How does an antibody grip a surface that is partly oily and partly charged? Our target, a bacterial toxin, offers strands bearing leucine, valine and phenylalanine, flanked by basic side chains on helices and acidic ones in loops. Covering hydrocarbon pays, but taking water away from a charge costs energy unless a partner replaces it.

Here is the toxin: MDPVILGSARKHGISDDDMLHAYRNPIRVFDLDDLIMLVGPDESARLVEIGVAGSEGVDFIVHAMTARRRFLE

And here is our starting antibody Fv: VH: QVQLQESGPGLVKPSQTLSLTCSFSGFSLSTLGMGVGWIRQPSGKGLEWLAHIDYADDKDYNPSLKSRLTISKDTSKNQVSLKITSVTAADTAVYFCAHDDLRRLGREYWGQGTLVTVSS VL: DIQMTQSTSSLSASVGDRVTITCRASQSISKDLNWYQQKPGKAVKLLIYYASRLGSGVPSRFSGSGSGTDYTLTISSLQQEDFATYFCQQDASLPLTFGQGTKLEIK

The two are predicted to dock like this:
């Protein structure tokens, strides 16, 4: 099921298509206490971080930006 | 338990800078997903969003007020500040701060508000 | 900016009534719509997020619905503590904007 992208996720200029590409192709997953951080490539193979919160069986993309160094190690 | 409390000067003269502080407990703005925003309500009017700052120091401002607004945080003190320059009577309002949590979308908590009056 | 309109500024109702409050956006907001409850001297409470999802600790008598530009808040059986002013707010684009409010008064 496709995630819902919220306005909070668009603040750093990552397009919806790039967010979805990274969401579908994660290379790392971090469990951060009720937020799942995914790291994956955008459509240009640049690494982005995607914050995902679940609510009532639906995934919400609530955060997206160029992947920070702490998530690439 | 998340709690927020606004503090401000109560009375400010026109043309001065209004400084507001939101002191909070129960979360840290260094934690991924946390944010604090400012909202005001002029007497007899609706709510007007002013600014927001998040854990990553990403700042957003209402464009109609952007030239006069500055939001900042002091993570070690659990405080967020808002400054509004060149105030007029139109800035008289109850000012609220509110916490949002991207990890828990249904959890948003507001302070009780602080009245600021701009008057000679 | 996206304008939010609540066509009714006040409603009168009795305990036990079913109450519906409406909100219209000037353009589609794709369910990025919150409902808030405001009482004098008290902190504002989030009731509904994403058009229909219940906020933390909110009683199940509150529900929300809608899509596109048209949204509703429903209180299925009004209680004494529900007399308040209700605001919708869009979260689809900046600046975040609120409806002007609907005051729910005791009949």
């Amino acid at each position: 099921m496709d995630p819902v992208i919220l306005g909070s996720a668009r603040k750093h200029g990552i397009s919806d298509d790039d967010m979805l590409h990274a969401y579908r192709n994660p290379i790392r997953v971090f469990d951060l206490d009720d937020l799942i951080m995914l790291v994956g490539p955008d459509e240009s193979a640049r690494l982005v971080e995607i914050g995902v919160a679940g609510s009532e069986g639906v995934d919400f993309i609530v955060h997206a930006m160029t992947a920070r160094r702490r998530f690439l190690e | 338990q998340v709690q927020l409390q606004e503090s401000g000067p109560g009375l400010v003269k026109p043309s001065q800078t209004l400084s507001l502080t939101c002191s909070f407990s129960g979360f840290s703005l260094s934690t991924l997903g946390m944010g604090v925003g400012w909202i005001r309500q002029p007497s007899g009017k609706g709510l007007e969003w002013l600014a927001h700052i998040d854990y990553a120091d990403d700042k957003d401002y209402n464009p109609s007020l952007k030239s006069r607004l500055t939001i900042s945080k002091d993570t070690s003190k659990n405080q967020v500040s808002l400054k509004i320059t060149s105030v007029t009577a139109a800035d008289t309002a109850v000012y609220f701060c509110a916490h949002d949590d991207l990890r828990r979308l249904g959890r948003e908590y507001w302070g009780q508000g602080t009245l600021v009056t701009v008057s000679s | 900016d996206i304008q939010m309109t609540q066509s009714t500024s006040s409603l009168s109702a009795s305990v036990g009534d079913r109450v519906t409050i409406t909100c219209r956006a000037s353009q589609s907001i794709s369910k990025d719509l919150n409902w808030y409850q405001q009482k004098p001297g008290k902190a504002v409470k989030l009731l509904i997020y994403y058009a229909s999802r219940l906020g933390s600790g909110v009683p199940s008598r509150f529900s929300g619905s809608g899509s596109g530009t048209d949204y509703t808040l429903t209180i299925s059986s009004l209680q004494q503590e529900d007399f308040a002013t209700y605001f919708c707010q869009q979260d689809a684009s900046l600046p975040l904007t609120f409806g002007q409010g609907t005051k729910l008064e005791i009949k």

All the structures and binding effects are model predictions, and experiments might show something different. Antibody residues carry HC or LC, for heavy or light chain, and unlabelled residues are the toxin's. Numbering runs sequentially along each chain. Each mutant is built on, and compared with, the best design so far, the incumbent.

## Mutant 1

The variant with HC p.Arg104His, LC p.Ser30Arg and LC p.Arg53Tyr is predicted to bind better than the start. LC Arg30 forms a salt bridge with Asp16, where serine had no lasting contact, although it lies against the like-charged Arg10. HC His104 trades a salt bridge to Asp34 for a hydrogen bond and packing. LC Tyr53 rests against Glu56 and Phe60, giving up arginine's bonds to Ser55 and Glu56. We cannot divide the credit, and all three swaps carry forward.

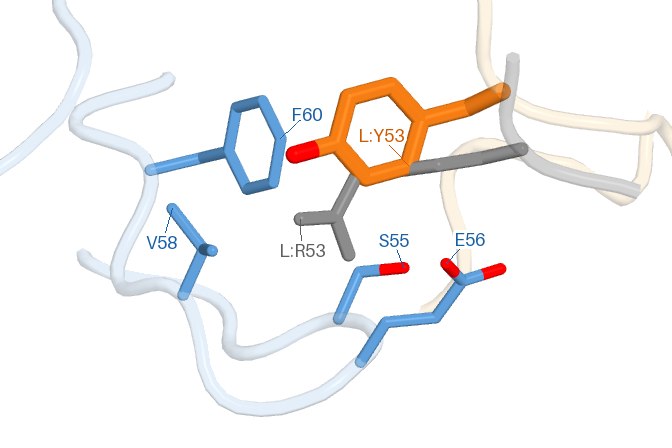
LC p.Arg53Tyr near Ser55, Glu56 and Phe60, with the old side chain gray, the new one orange and toxin residues blue. Each close-up shows one of several predicted models, with close polar atoms joined by dashes; only those that persist from model to model count as bonds in the text.

## Mutant 2

The antibody bearing LC p.Tyr50Asp is modelled to engage the toxin far less tightly than the incumbent. Tyrosine covers Val4, Leu6 and Phe60. The mutant cannot be placed reliably, so we can only infer that a small, charged side chain suits this oily patch poorly.

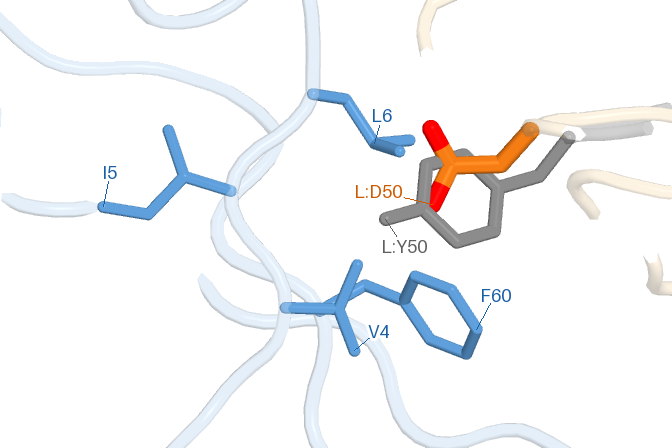
LC p.Tyr50Asp beside Val4, Leu6 and Phe60.

## Mutant 3

With HC p.Asp58Trp and LC p.Arg30Ala, computed affinity is far lower than the incumbent's. Tryptophan leans on Lys11 and His12 but loses aspartate's salt bridge and hydrogen bond to them. Alanine lets go of Arg10 and Asp16. Both swaps remove charge pairing, so either could be responsible.

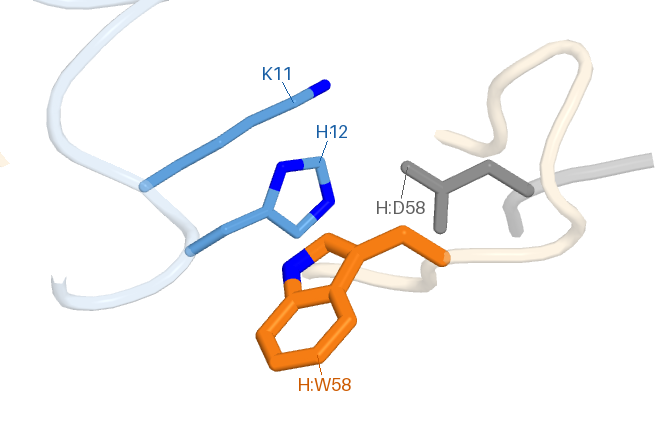
HC p.Asp58Trp with Lys11 and His12.

## Mutant 4

Following LC p.Arg30Trp, the modelled complex is less stable. This time the position changes alone. Tryptophan finds no steady partner, whereas arginine lies along Arg10 and pairs with Asp16. Those contacts apparently outweigh the cost of bringing positive charges together.

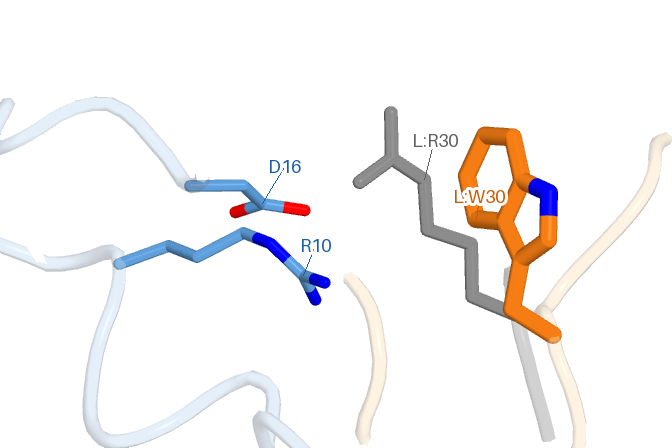
LC p.Arg30Trp near Arg10 and Asp16.

## Mutant 5

LC p.Asp91Ala renders the antibody a more potent binder in the prediction, and it carries forward. In CDR-L3, aspartate only grazes Gly7 and Ser8, and alanine only grazes Gly7. Some contacts elsewhere even disappear, so contacts do not explain the gain. Perhaps alanine avoids the cost of dehydrating an unpaired carboxylate.

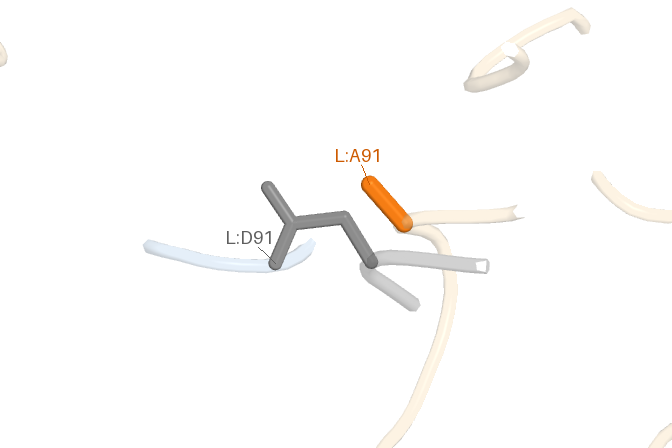
LC p.Asp91Ala, with no toxin residue close enough to draw.

## Mutant 6

The variant with HC p.Leu32Ile and HC p.Asp58Glu is predicted to bind better. In CDR-H1, isoleucine meets the toxin's Leu32, where leucine met Leu35. In CDR-H2, glutamate preserves the salt bridge to Lys11 and the hydrogen bond to His12. Both swaps keep the chemistry while changing shape, so one or both may improve the fit. The pair joins the incumbent.

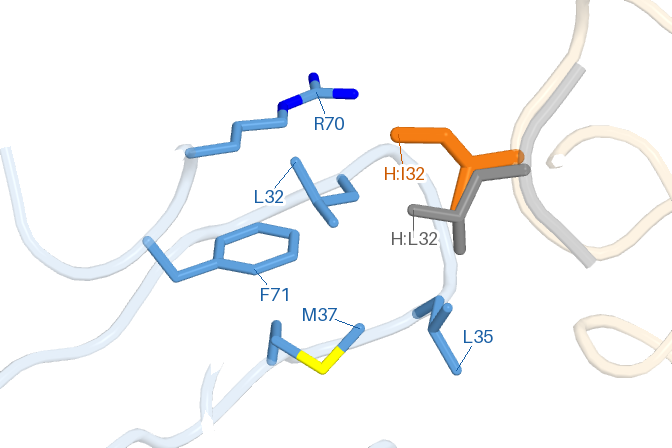
HC p.Leu32Ile among the toxin's Leu32, Leu35, Met37 and Phe71.

## Mutant 7

The antibody bearing HC p.Ile32Met, HC p.His104Arg and LC p.Asp32Asn is expected to engage far less tightly. Methionine adds contact with Leu35, and asparagine keeps aspartate's hydrogen bond to the Gly7 backbone. Arginine, however, only brushes Asp34, losing histidine's hydrogen bond. That is the most visible loss, though no swap is isolated.

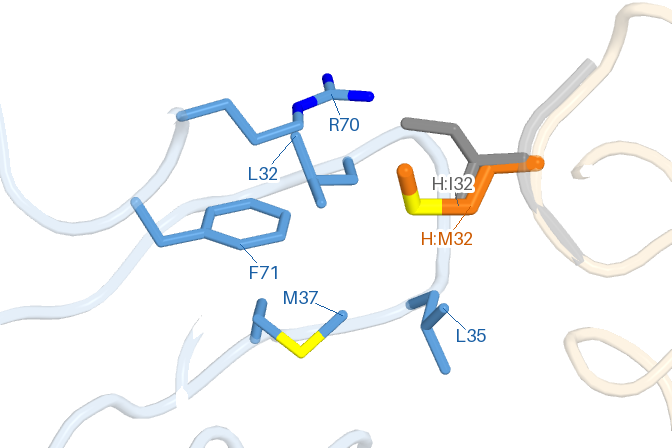
HC p.Ile32Met near the toxin's Leu32, Leu35 and Phe71.

## Mutant 8

With HC p.Leu105Arg and LC p.Tyr50Phe, predicted affinity is lower. Both positions still touch Leu6, but both lose Phe60. Arginine brings a charge onto hydrophobic strands, which is plausibly costly, although removing the tyrosine hydroxyl may matter too.

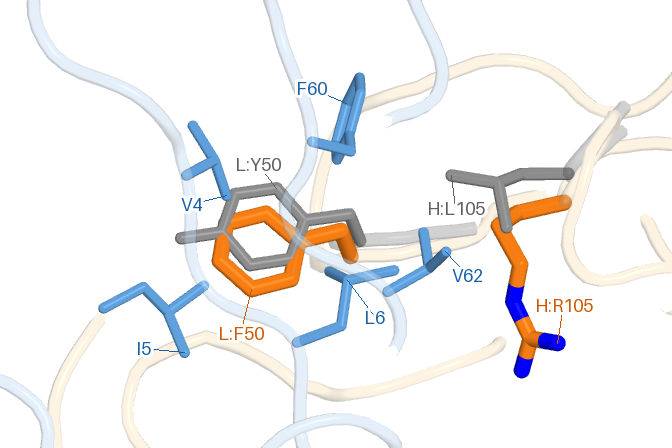
LC p.Tyr50Phe and HC p.Leu105Arg with Val4, Leu6, Phe60 and Val62.

## Mutant 9

Following HC p.Ile32Arg, the computed complex is less stable. Arginine still reaches the toxin's Leu32, but its charge sits near Arg70, and HC Tyr55 loses its hydrogen bond to Arg68. Repulsion is a reasonable inference: unlike LC Arg30, this arginine has no compensating salt bridge.

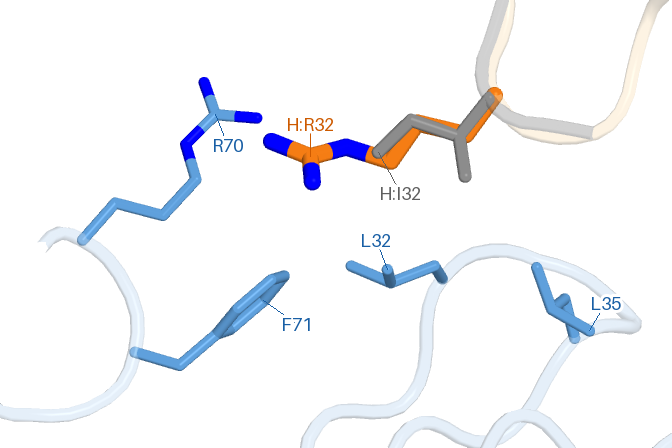
HC p.Ile32Arg beside the toxin's Leu32, Arg70 and Phe71.

## Mutant 10

Together, HC p.Leu105Tyr, LC p.Tyr50His and LC p.Tyr53Leu render the antibody a far less potent binder in the model. HC Tyr105 exchanges Phe60 and Val62 for Ser8, LC His50 also loses Phe60, and LC Leu53 keeps Phe60 but leaves Glu56. Poorer coverage of the strands may be the cause, but polar contacts to Lys11, Asp33 and Asp34 also break elsewhere.

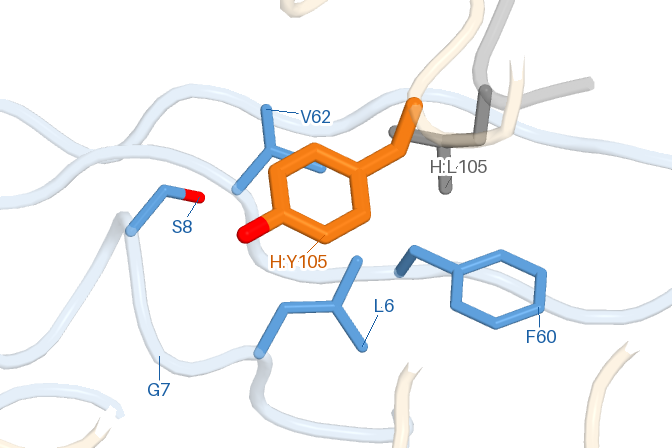
HC p.Leu105Tyr with Leu6, Ser8, Phe60 and Val62.

## Mutant 11

The variant with HC p.Met34Thr and LC p.Ala92Tyr is predicted to bind about as well as the incumbent. Neither side chain at HC position 34 holds the toxin steadily. LC Tyr92 lies against Arg10, where alanine merely skimmed Gly7, but LC Arg30 loses its own packing there. Perhaps one contact simply replaces another. Neither swap is kept.

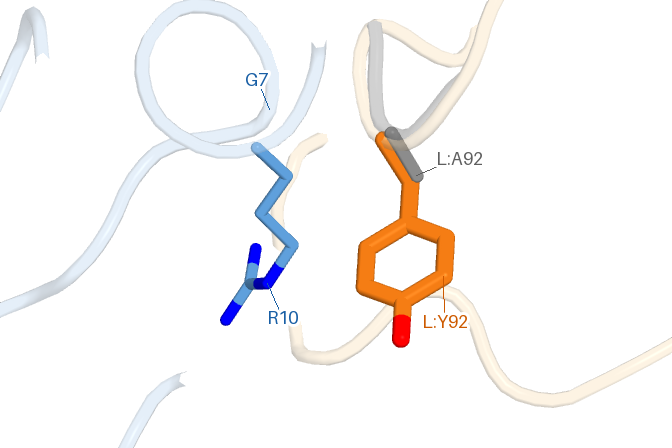
LC p.Ala92Tyr near Gly7 and Arg10.

## Mutant 12

The antibody bearing HC p.Leu102Trp is modelled to engage more tightly, and it becomes the incumbent. At this CDR-H3 position, leucine touches Val62, while tryptophan spans Leu35, Val62 and His63. HC Ile32 also picks up Phe71. The broad ring probably covers enough extra surface to outweigh losing the salt bridge between HC Arg103 and Asp33.

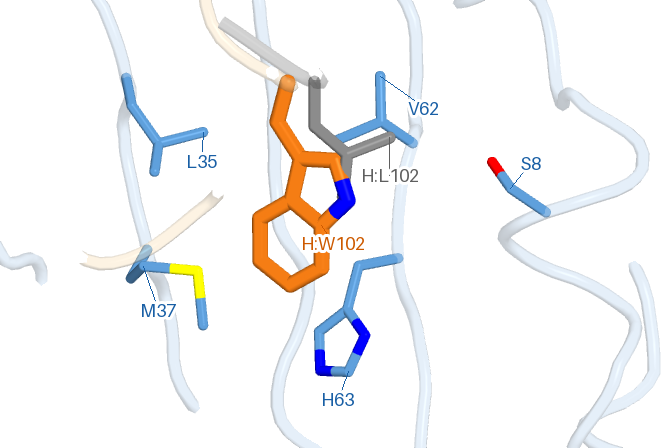
HC p.Leu102Trp among Leu35, Met37, Val62 and His63.

## Mutant 13

With HC p.Asp60Tyr and HC p.Arg103Lys, computed affinity is far lower. Tyrosine touches Lys11 without pairing with its charge, and HC Glu58 loses its bridge to Lys11 too. HC Lys103 keeps arginine's hydrogen bond to the toxin's Leu32 backbone but drops the one to Asp33. Either loss could contribute.

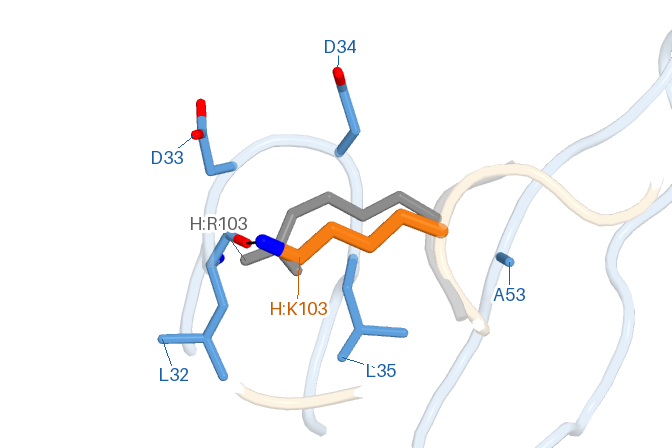
HC p.Arg103Lys beside the toxin's Leu32, Asp33, Asp34 and Leu35.

## Mutant 14

Following HC p.Tyr55Leu, HC p.Asp60Thr and HC p.Leu105Ile, the predicted complex is less stable. HC Leu55 cannot supply tyrosine's hydrogen bond to Arg68, and threonine abandons the salt bridge to Lys11. Isoleucine retains Leu6, Phe60 and Val62, so suspicion falls mainly on the polar losses.

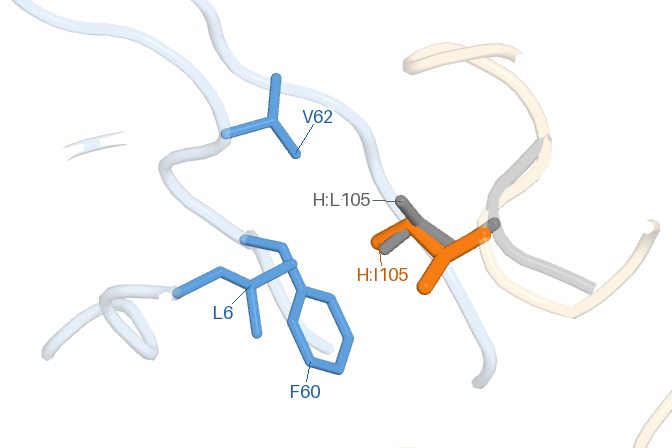
HC p.Leu105Ile with Leu6, Phe60 and Val62.

## Mutant 15

LC p.Asp32Tyr, LC p.Tyr53Asp and LC p.Ala92Phe make predicted binding far weaker. No dependable pose emerges, so we reason from the incumbent. Bulky rings replace small residues next to Gly7 and might crowd it, while aspartate replaces a ring lying against Phe60 and might repel Glu56.

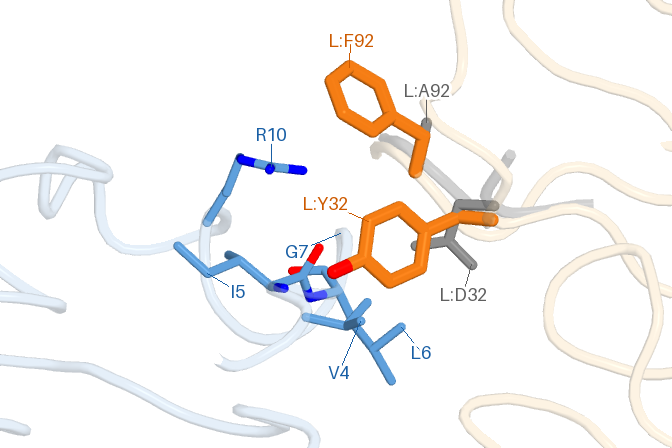
LC p.Asp32Tyr and LC p.Ala92Phe laid onto the incumbent's pose, near Leu6, Gly7 and Arg10.

## Mutant 16

The antibody bearing HC p.Glu58Ala, LC p.Arg30His and LC p.Tyr50Trp is expected to engage far less tightly. Tryptophan still covers Val4, Leu6 and Phe60, but alanine releases Lys11 and His12, and histidine releases Arg10 and Asp16. This echoes mutant 3 and again suggests that these salt bridges matter, without clearing the larger ring of blame.

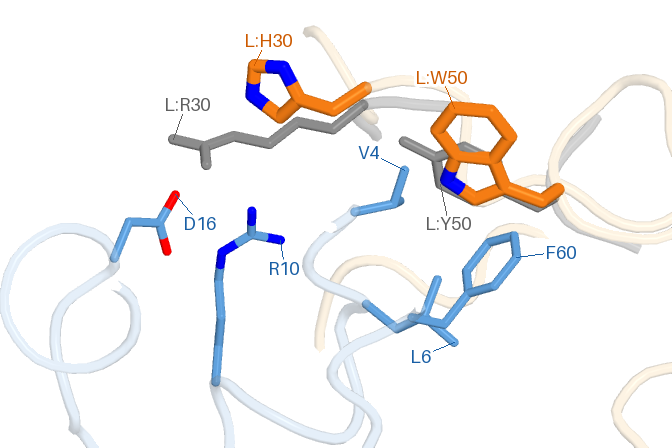
LC p.Tyr50Trp and LC p.Arg30His with Val4, Leu6, Arg10, Asp16 and Phe60.

## Mutant 17

With HC p.Trp102Met, HC p.Arg103Phe and LC p.Ala92His, modelled affinity is far lower. Methionine loses Leu35, and histidine only skims Gly7 and Arg10. Phenylalanine finds Gly51 and Val52 but forfeits arginine's hydrogen bonds to the toxin's Leu32 and Asp33 backbone. The new packing seems unable to repay those losses.

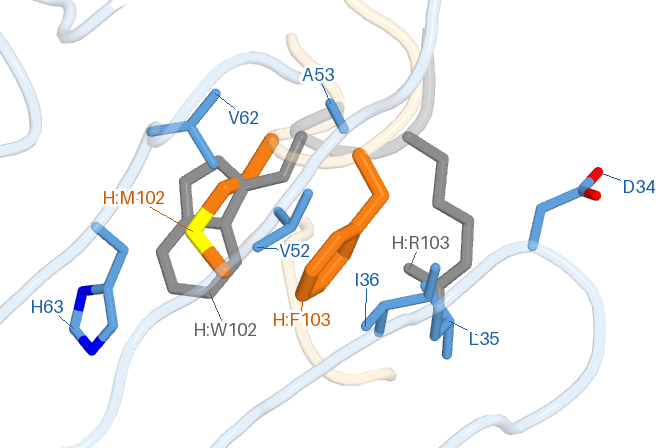
HC p.Arg103Phe and HC p.Trp102Met near Leu35, Val52, Val62 and His63.

## Mutant 18

Following LC p.Tyr53Arg, the computed complex is about equally stable, and the incumbent keeps tyrosine. Both side chains touch Phe60, and arginine forms a salt bridge with Glu56 where tyrosine leans on it. Since this restores the starting residue, the gain in mutant 1 may have come from its other swaps, although the background has changed.

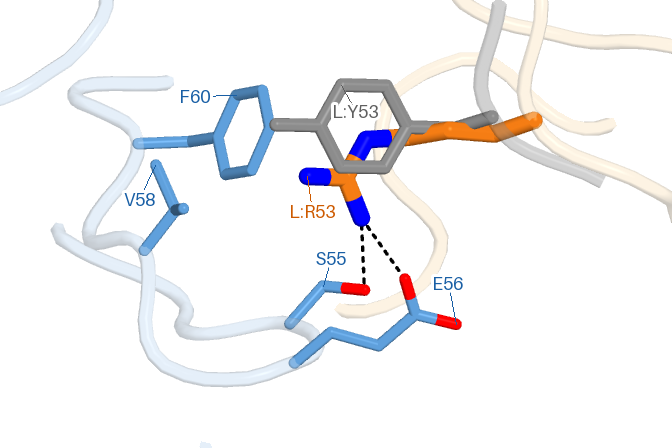
LC p.Tyr53Arg beside Ser55, Glu56, Val58 and Phe60.

## What this toxin asks of a binder

Our best design is mutant 12, predicted to bind far better than the start. Its HC carries p.Leu32Ile, p.Asp58Glu, p.Leu102Trp and p.Arg104His, and its LC carries p.Ser30Arg, p.Arg53Tyr and p.Asp91Ala.

Here is its sequence: VH: QVQLQESGPGLVKPSQTLSLTCSFSGFSLSTIGMGVGWIRQPSGKGLEWLAHIDYADEKDYNPSLKSRLTISKDTSKNQVSLKITSVTAADTAVYFCAHDDWRHLGREYWGQGTLVTVSS VL: DIQMTQSTSSLSASVGDRVTITCRASQSIRKDLNWYQQKPGKAVKLLIYYASYLGSGVPSRFSGSGSGTDYTLTISSLQQEDFATYFCQQAASLPLTFGQGTKLEIK

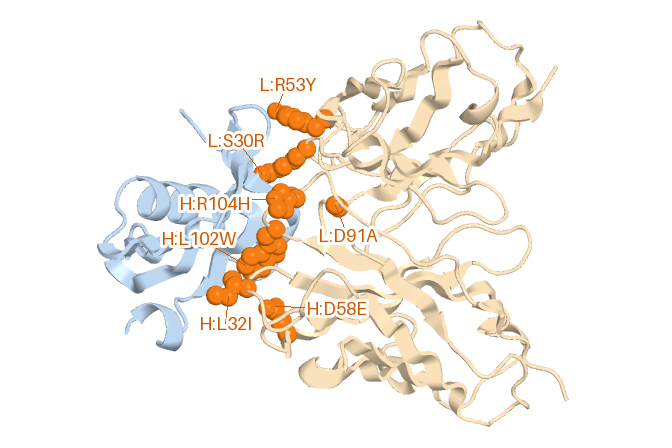
The whole final complex, with the toxin pale blue, the antibody pale orange and side chains that differ from the start as orange spheres.

So what do the predictions favor? Over the strands, they favor hydrophobic cover: LC Tyr50 on Val4, Leu6 and Phe60, HC Leu105 on Leu6, Phe60 and Val62, and a broad ring, HC Trp102, across Leu35, Val62 and His63. Nonpolar HC Ile32 meets the toxin's Leu32 and Phe71, while LC position 53 accepts tyrosine or arginine.

Around that core, they favor matched polar partners: acids at HC positions 58 and 60 for Lys11, LC Arg30 for Asp16, and HC Arg103 for the loop backbone at the toxin's Leu32 and Asp33. HC Tyr55, LC Asp32 and LC Tyr49 add hydrogen bonds to Arg68, Gly7 and Ser55, respectively. Of these polar positions, only LC 30 is tested alone, so hold the others more loosely.

Finally, the predictions favor small, neutral alanine over aspartate at LC position 91. They argue against charge at LC 50 and probably HC 105, against an unpartnered positive charge beside Arg70, and against giving up the salt bridges to Lys11 or Asp16 for mere bulk.